Biochemist: The target is a bacterial Mrr-like restriction protein N-terminal domain: MAMPDFQAVMLPLLTLVSDGKEYRFRDVVETLAQHFELSEEERLELLPSGKAPEFANRVGWATTHLSKARLIERPRRGYLRITERGLSLPGKDRSS
The starting design is a 94-residue minibinder: MSEEEEEEIVRVLRRLLRDAFRELDEPPELHAALNKDPPDKEEIRELLKEIIEENGLPDAAEVIDKIDLSKNLRLLKAILDDVQYEYYFGEDDE

Predicted starting complex, target first:
């Protein structure tokens, strides 16, 4: 409902990419915006600098922290993929 | 602090953080430290020094050592967020 902080984005992000495929960061941002039911205004909200969307920034930080934990890899700029470590996490077997 | 010193700080921080992201030596710890309430200025300074050592910008160490973080935390946050956005969105191609 409210825009999530980057920590709240981390588990849904891992779940989204848990099939092991490569994802464009841009597509991940859009899918997560739908997951969190962001309003049009929230999707367009910018950081104070005016240079970047606030939500995309939070997804980026979620990705960065997950990458440091070796749960996500970045095979090339603008793309991400779950690692073997990320695939081995309990609870990734969520079907709905 | 003079205008020239502020411009140098911006240039140094931007270069430092861009190099960190390019080398995938990104600073999640720096981001976490900046999100504390209140931010721990000593932790932030130490993290910046670590990034400098890893990225080979020794001139930056003198600037970072003298920076007044009470006056520059907002600037640091803005630069860090801007650099991260450039990394993830900079070369996306349809």
């Amino acid at each position: 409902m409210a825009m999530p902080d980057f920590q709240a984005v981390m588990l849904p992000l891992l779940t989204l990419v848990s099939d092991g495929k490569e994802y464009r960061f841009r597509d991940v941002v859009e899918t997560l915006a739908q997951h969190f039911e962001l309003s049009e205004e929230e999707r367009l909200e910018l950081l104070p600098s005016g240079k970047a969307p606030e939500f995309a920034n939070r997804v980026g930080w979620a990705t960065t922290h997950l990458s440091k934990a070796r749960l996500i890899e970045r095979p090339r700029r603008g793309y991400l993929r779950i690692t073997e470590r990320g695939l081995s996490l309990p609870g990734k077997d969520r079907s709905s | 602090m003079s205008e020239e010193e502020e411009e140098e700080i911006v240039r140094v921080l931007r270069r430092l953080l861009r190099d960190a992201f390019r080398e995938l030596d990104e600073p999640p710890e720096l981001h976490a430290a900046l999100n504390k309430d209140p931010p721990d200025k000593e932790e932030i300074r130490e993290l910046l020094k670590e990034i400098i050592e890893e990225n080979g910008l020794p001139d930056a160490a003198e600037v970072i050592d003298k920076i007044d973080l009470s006056k520059n935390l907002r600037l640091l946050k803005a630069i860090l967020d801007d650099v991260q956005y450039e990394y993830y969105f900079g070369e996306d191609d349809e």
How does it sit?

Structural biologist: Mainly through its second and fifth helices. The binder's Phe21, His31, Leu80 and Gln84 gather around the target's Trp61, while its Tyr88 lies against the target's Phe25, Gly60, Thr63 and Arg74. All structures and binding outcomes here are computed, and none has been measured.

Biochemist: Is binding preserved when the binder's Glu91 goes to Asn?

Structural biologist: Yes, essentially preserved, by prediction. In the tail loop, Glu91 rests on the target's Arg77, while Asn finds no lasting partner, so that contact seems dispensable. The starting design remains the incumbent.

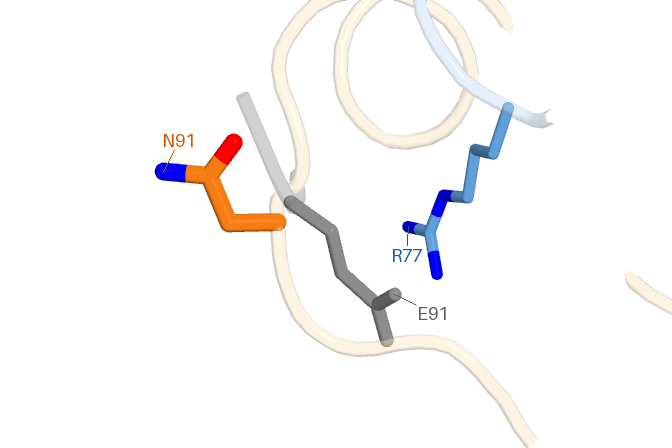
Glu91 to Asn near Arg77, with the old side chain gray, the new one orange and target residues blue. These views use one predicted model apiece and draw its polar contacts as dashes; the text counts only contacts that most of the models share.

Biochemist: Can the Gln84 to Arg mutant out-bind the incumbent?

Structural biologist: No, it is predicted to fall far short. Gln84, in helix 5, hydrogen-bonds to the target's Asn57 and Trp61 and lies against Gly60. With Arg, no reliable pose emerges. A long, charged side chain may not fit this close approach.

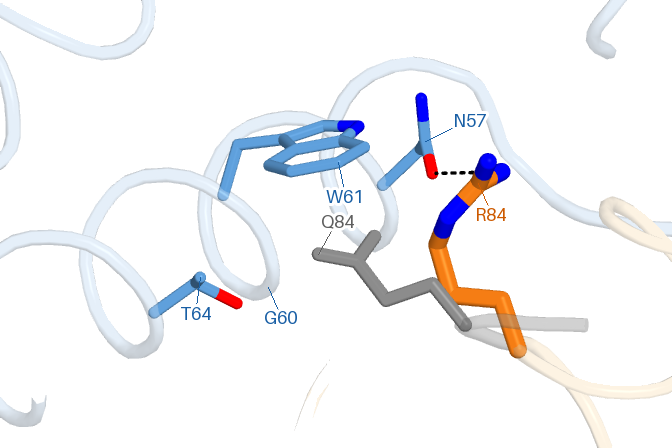
Gln84 to Arg, with the target's Asn57, Gly60, Trp61 and Thr64.

Biochemist: Characterise the combined effect of Leu24 to Phe, Pro27 to Tyr and Glu86 to Asn.

Structural biologist: Unfavourable: predicted binding suffers. In helix 2, Phe24 loses leucine's contact with the target's Arg74, though Tyr27 settles against Trp61, which proline only grazed. Position 86 keeps its backbone hydrogen bond to Arg77. No single edit can be blamed, and all are dropped.

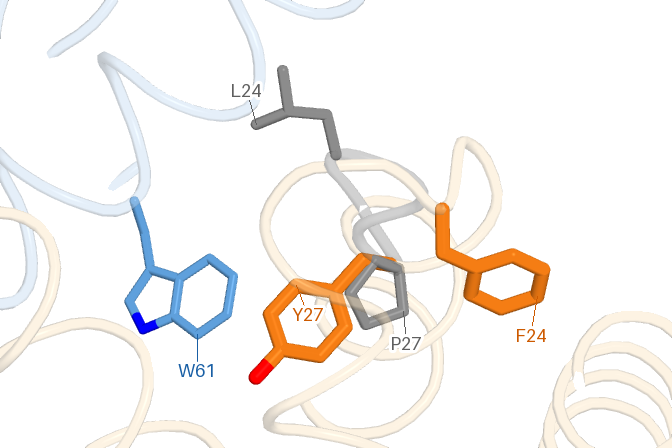
Leu24 to Phe and Pro27 to Tyr near the target's Trp61, with the old binder laid onto the new pose.

Biochemist: How does Gln84 to Asn change affinity?

Structural biologist: The prediction is that it rises, making this the incumbent. Asn keeps the hydrogen bonds to the target's Asn57 and the packing on Gly60 and Trp61, trading a bond to Trp61's backbone for one to Thr64. The binder's Leu24 and Phe89 also gain contacts, though Tyr88 loses a hydrogen bond. A shorter amide plausibly suits the tight space.

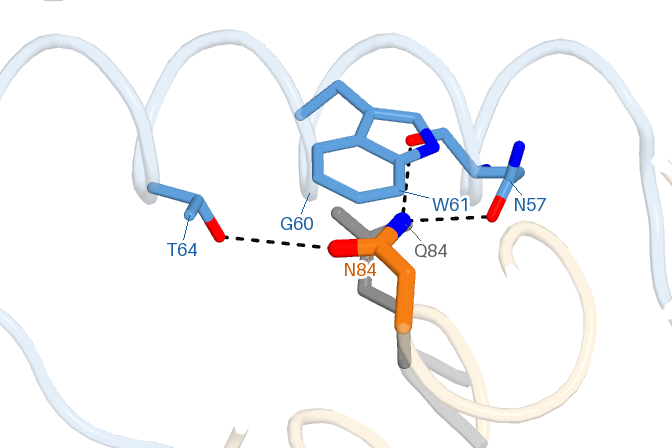
Gln84 to Asn, with the target's Asn57, Gly60, Trp61 and Thr64.

Biochemist: How does Ala78 to Ser fare against the incumbent?

Structural biologist: About equally, as modelled. Ala78, in helix 5, has no regular partner, and serine only brushes the target's Ser49, so its hydroxyl appears to add little. Alanine stays.

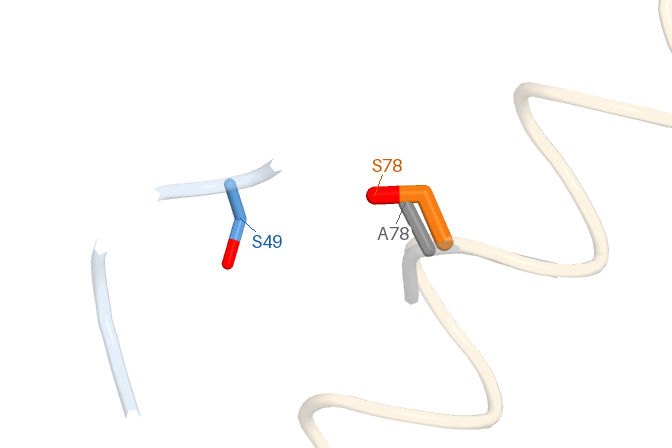
Ala78 to Ser beside the target's Ser49.

Biochemist: What does Tyr87 to Trp do to complex formation?

Structural biologist: It is predicted to leave it unaffected. Both of these helix 5 rings lie on the target's Arg74. Trp also leans on Arg77 but loses the backbone hydrogen bond to it, perhaps an even exchange. Tyrosine stays.

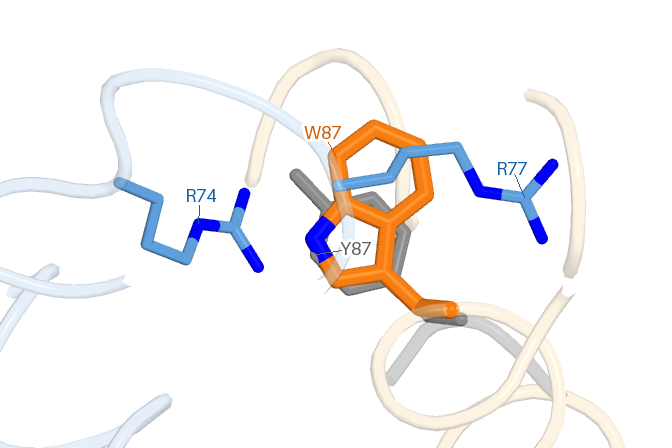
Tyr87 to Trp, with the target's Arg74 and Arg77.

Biochemist: Is binding preserved with Phe21 to Met, Pro28 to Ala and Glu29 to Asp together?

Structural biologist: Preserved and improved, in the prediction, so all three carry forward. In helix 1, Met21 gives up phenylalanine's packing on the target's Trp61 and Thr64 and gains a backbone hydrogen bond to Arg74. In helix 2, Ala28 keeps His65 and Lys68 but leaves Thr64. Asp29 retains the salt bridge to Lys68 and now packs against it, as does the binder's Asp25. A snugger acidic patch around that lysine may help, but the credit cannot be divided.

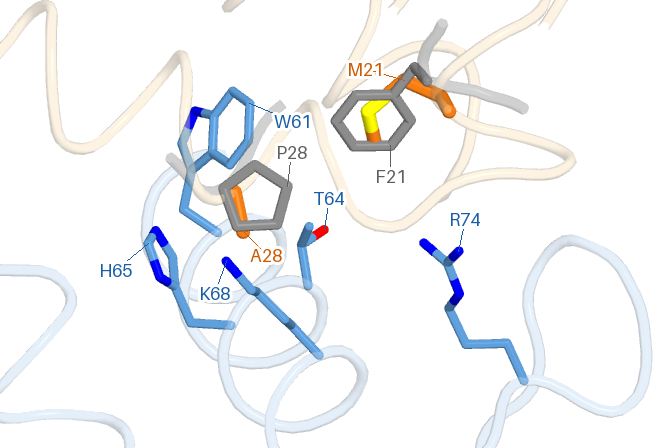
Pro28 to Ala and Phe21 to Met, with the target's Trp61, Thr64, His65, Lys68 and Arg74.

Biochemist: Can Asp93 to Glu out-bind this incumbent?

Structural biologist: No, the computed result is a tie. Neither acid holds the target from this tail position, and the neighbouring Asp92 loses its salt bridge to the target's Arg26 at no evident cost. Aspartate stays.

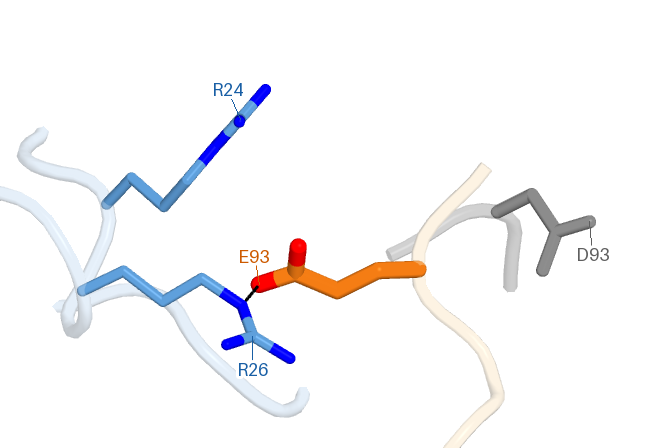
Asp93 to Glu, with the target's Arg24 and Arg26.

Biochemist: Characterise the effect of His31 to Val.

Structural biologist: Unfavourable: modelled binding weakens. From helix 2, histidine packs against the target's Phe6 and Trp61 and hydrogen-bonds to His65. Valine keeps only Trp61, presumably lacking both the reach and the polar ring, so it is not kept.

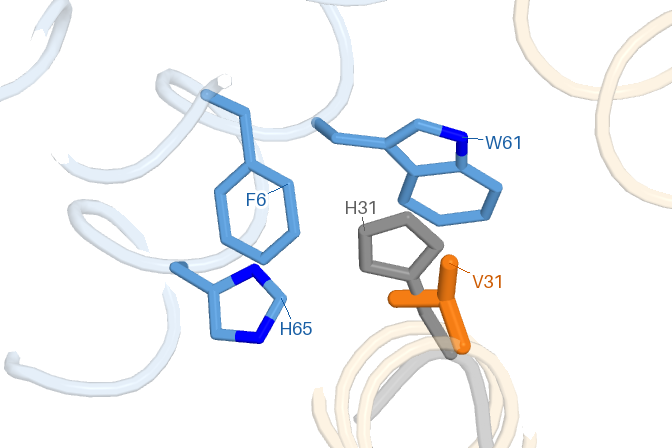
His31 to Val, with the target's Phe6, Trp61 and His65.

Biochemist: How do Tyr87 to Trp, Phe89 to Met and Gly90 to Asn together change affinity?

Structural biologist: They are expected to leave it unchanged. Trp87 keeps only its packing on the target's Arg77. Met89 holds Phe25 and Arg26 but lets go of Val29 and Ala56. It and Asn90 add backbone hydrogen bonds, to Arg26 and Arg77 respectively. Gains and losses may cancel, and the incumbent stands.

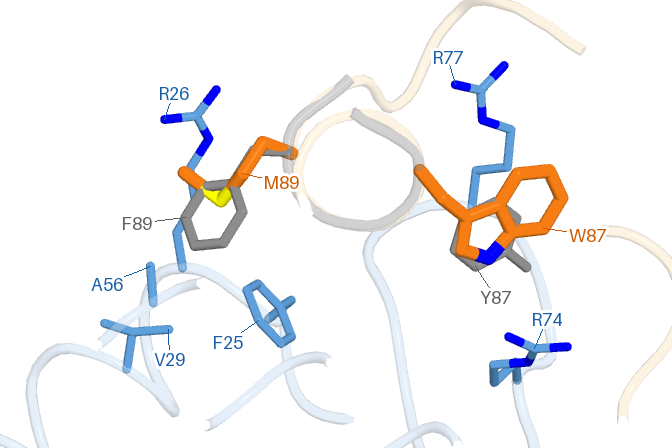
Phe89 to Met and Tyr87 to Trp, with the target's Phe25, Arg26, Val29, Ala56, Arg74 and Arg77.

Biochemist: How does Tyr88 to Trp fare?

Structural biologist: It is predicted to fare better, and becomes the incumbent. The new helix 5 ring keeps tyrosine's packing on the target's Phe25, Gly60, Thr63 and Arg74 and extends it to Thr64, Ser67, Glu73 and Leu80. It still hydrogen-bonds to Thr64, but no longer to that residue's backbone or to Arg74. Filling this partly hydrophobic pocket seems to outweigh the lost bonds.

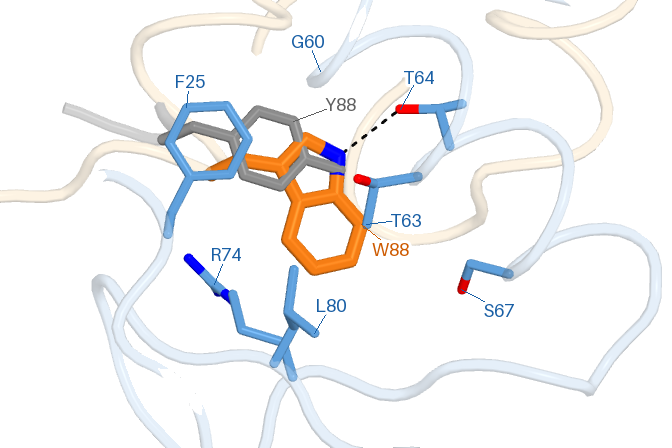
Tyr88 to Trp, with the target's Phe25, Gly60, Thr63, Thr64, Ser67, Arg74 and Leu80.

Biochemist: What does Asp25 to Trp do to complex formation?

Structural biologist: Complex formation is predicted to be disfavoured. Asp25, in helix 2, lies against the target's Lys68 and forms a salt bridge with Arg70. Trp keeps the packing but cannot pair with the charge, and the binder's Leu24 slips off Thr64. This basic patch appears to prefer the acid, which stays.

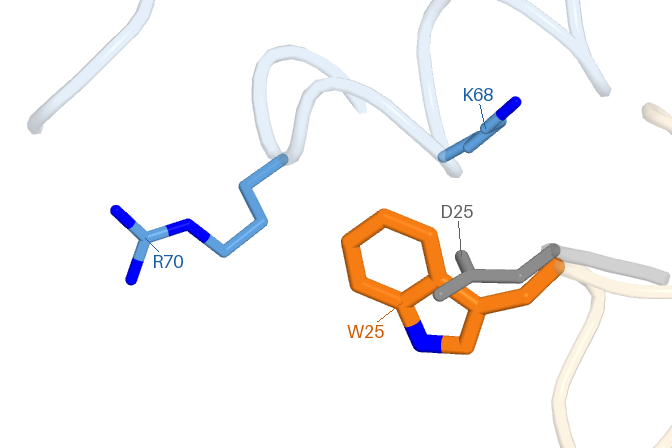
Asp25 to Trp, with the target's Lys68 and Arg70.

Biochemist: Is binding preserved with Asp93 to Glu on the present incumbent?

Structural biologist: Yes, essentially preserved in the model. Here Asp93 makes a backbone hydrogen bond to the target's Arg24, which Glu loses, so that bond probably matters little. The edit is not adopted.

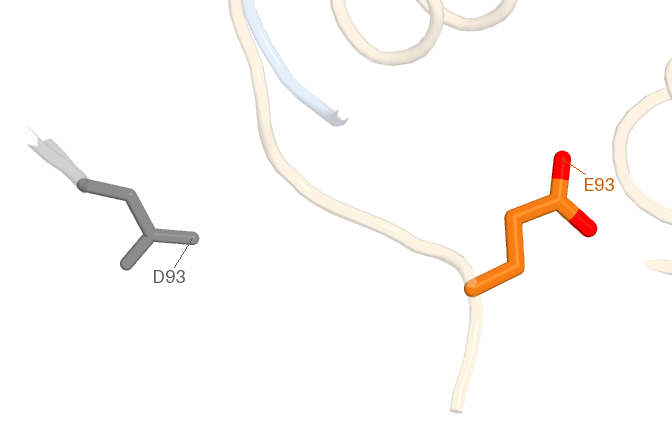
Asp93 to Glu, with the old binder laid onto the new pose and no target residue near enough to draw.

Biochemist: Can Leu80 to Val, on the binder, out-bind the incumbent?

Structural biologist: No, it is predicted to fall short, so leucine stays. Both pack on the target's Trp61, and the contacts don't explain the loss. Valine is shorter and less suited to a helix, which might matter in helix 5.

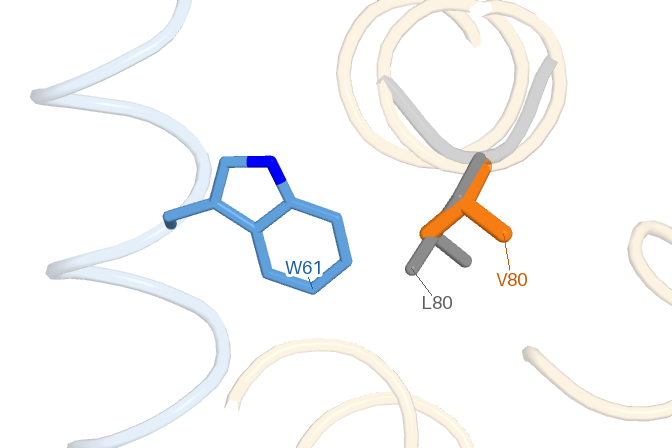
The binder's Leu80 to Val beside the target's Trp61.

Biochemist: Characterise the effect of Glu94 to Gln.

Structural biologist: Neutral: computed binding is unaltered. The terminal glutamate only skims the target's Arg24, and glutamine has no stable contact, so this charge seems unimportant. The incumbent stands.

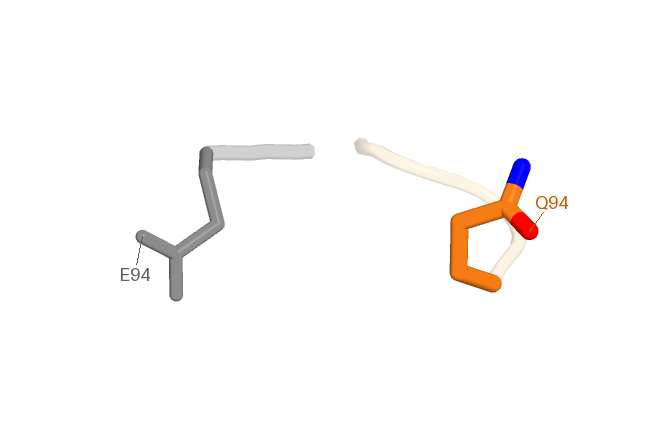
Glu94 to Gln, with the old binder laid onto the new pose and no target residue within drawing range.

Biochemist: How do Trp88 to Tyr, Gly90 to Phe and Asp93 to Glu together change affinity?

Structural biologist: They are predicted to lower it, and are discarded. Tyr88 regains its old hydrogen bonds but gives up packing on the target's Thr64, Ser67, Glu73 and Leu80. Phe90 adds a backbone bond to Arg77, and Glu93 loses the one to Arg24. The earlier single edits point to position 88, though Phe90 may contribute.

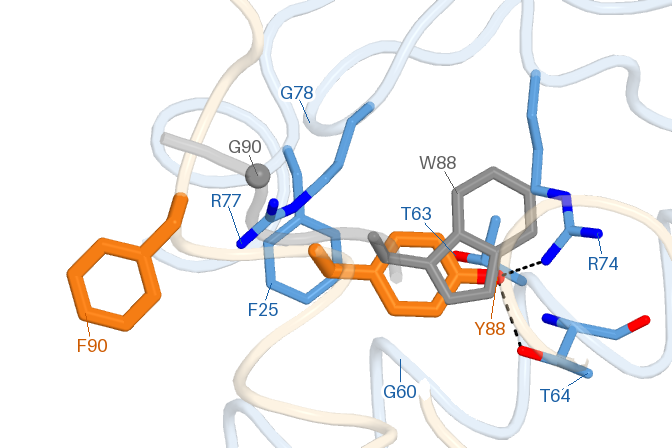
Trp88 to Tyr and Gly90 to Phe, with the target's Phe25, Gly60, Thr63, Thr64, Arg74, Arg77 and Gly78.

Biochemist: How does Glu91 to His fare?

Structural biologist: About equally, by prediction. Glu91's backbone hydrogen bond to the target's Arg77 gives way to a glancing touch. As with Asn, this position seems tolerant, and glutamate stays.

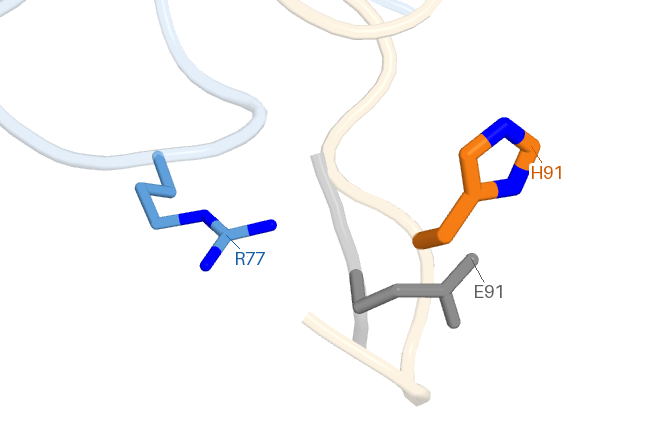
Glu91 to His beside the target's Arg77.

Biochemist: Which design is best overall?

Structural biologist: The one carrying Phe21 to Met, Pro28 to Ala, Glu29 to Asp, Gln84 to Asn and Tyr88 to Trp. It is predicted to bind far better than the start, with a confidently modelled interface.
Its sequence is: MSEEEEEEIVRVLRRLLRDAMRELDEPADLHAALNKDPPDKEEIRELLKEIIEENGLPDAAEVIDKIDLSKNLRLLKAILDDVNYEYWFGEDDE

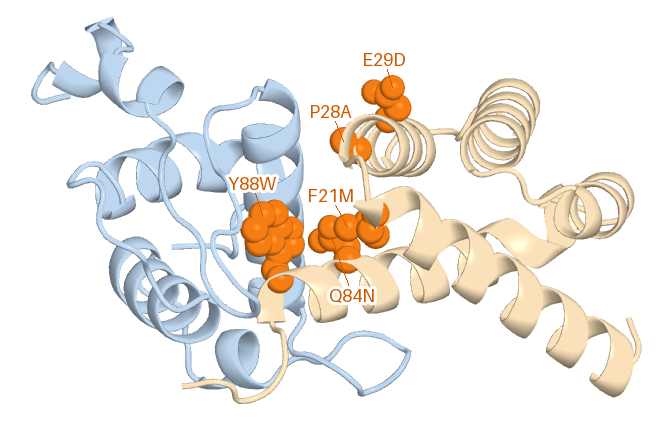
The final complex, with the target pale blue, the binder pale orange and side chains that differ from the start as orange spheres.

Biochemist: What does this target want from a binder?

Structural biologist: The predictions favor a large aromatic, Trp88, in the pocket by the target's Phe25, Thr63 and Arg74, and a short amide, Asn84, against its Gly60, Trp61 and Thr64. The binder's His31 and Leu80 should cover the target's Trp61, with the histidine also bonding to His65. Acids at binder positions 25 and 29 suit the target's Arg70 and Lys68. The predictions argue against Arg at 84, Val at 31 or 80, and Trp at 25, while the single edits tried at 78, 87 and along the tail make little difference.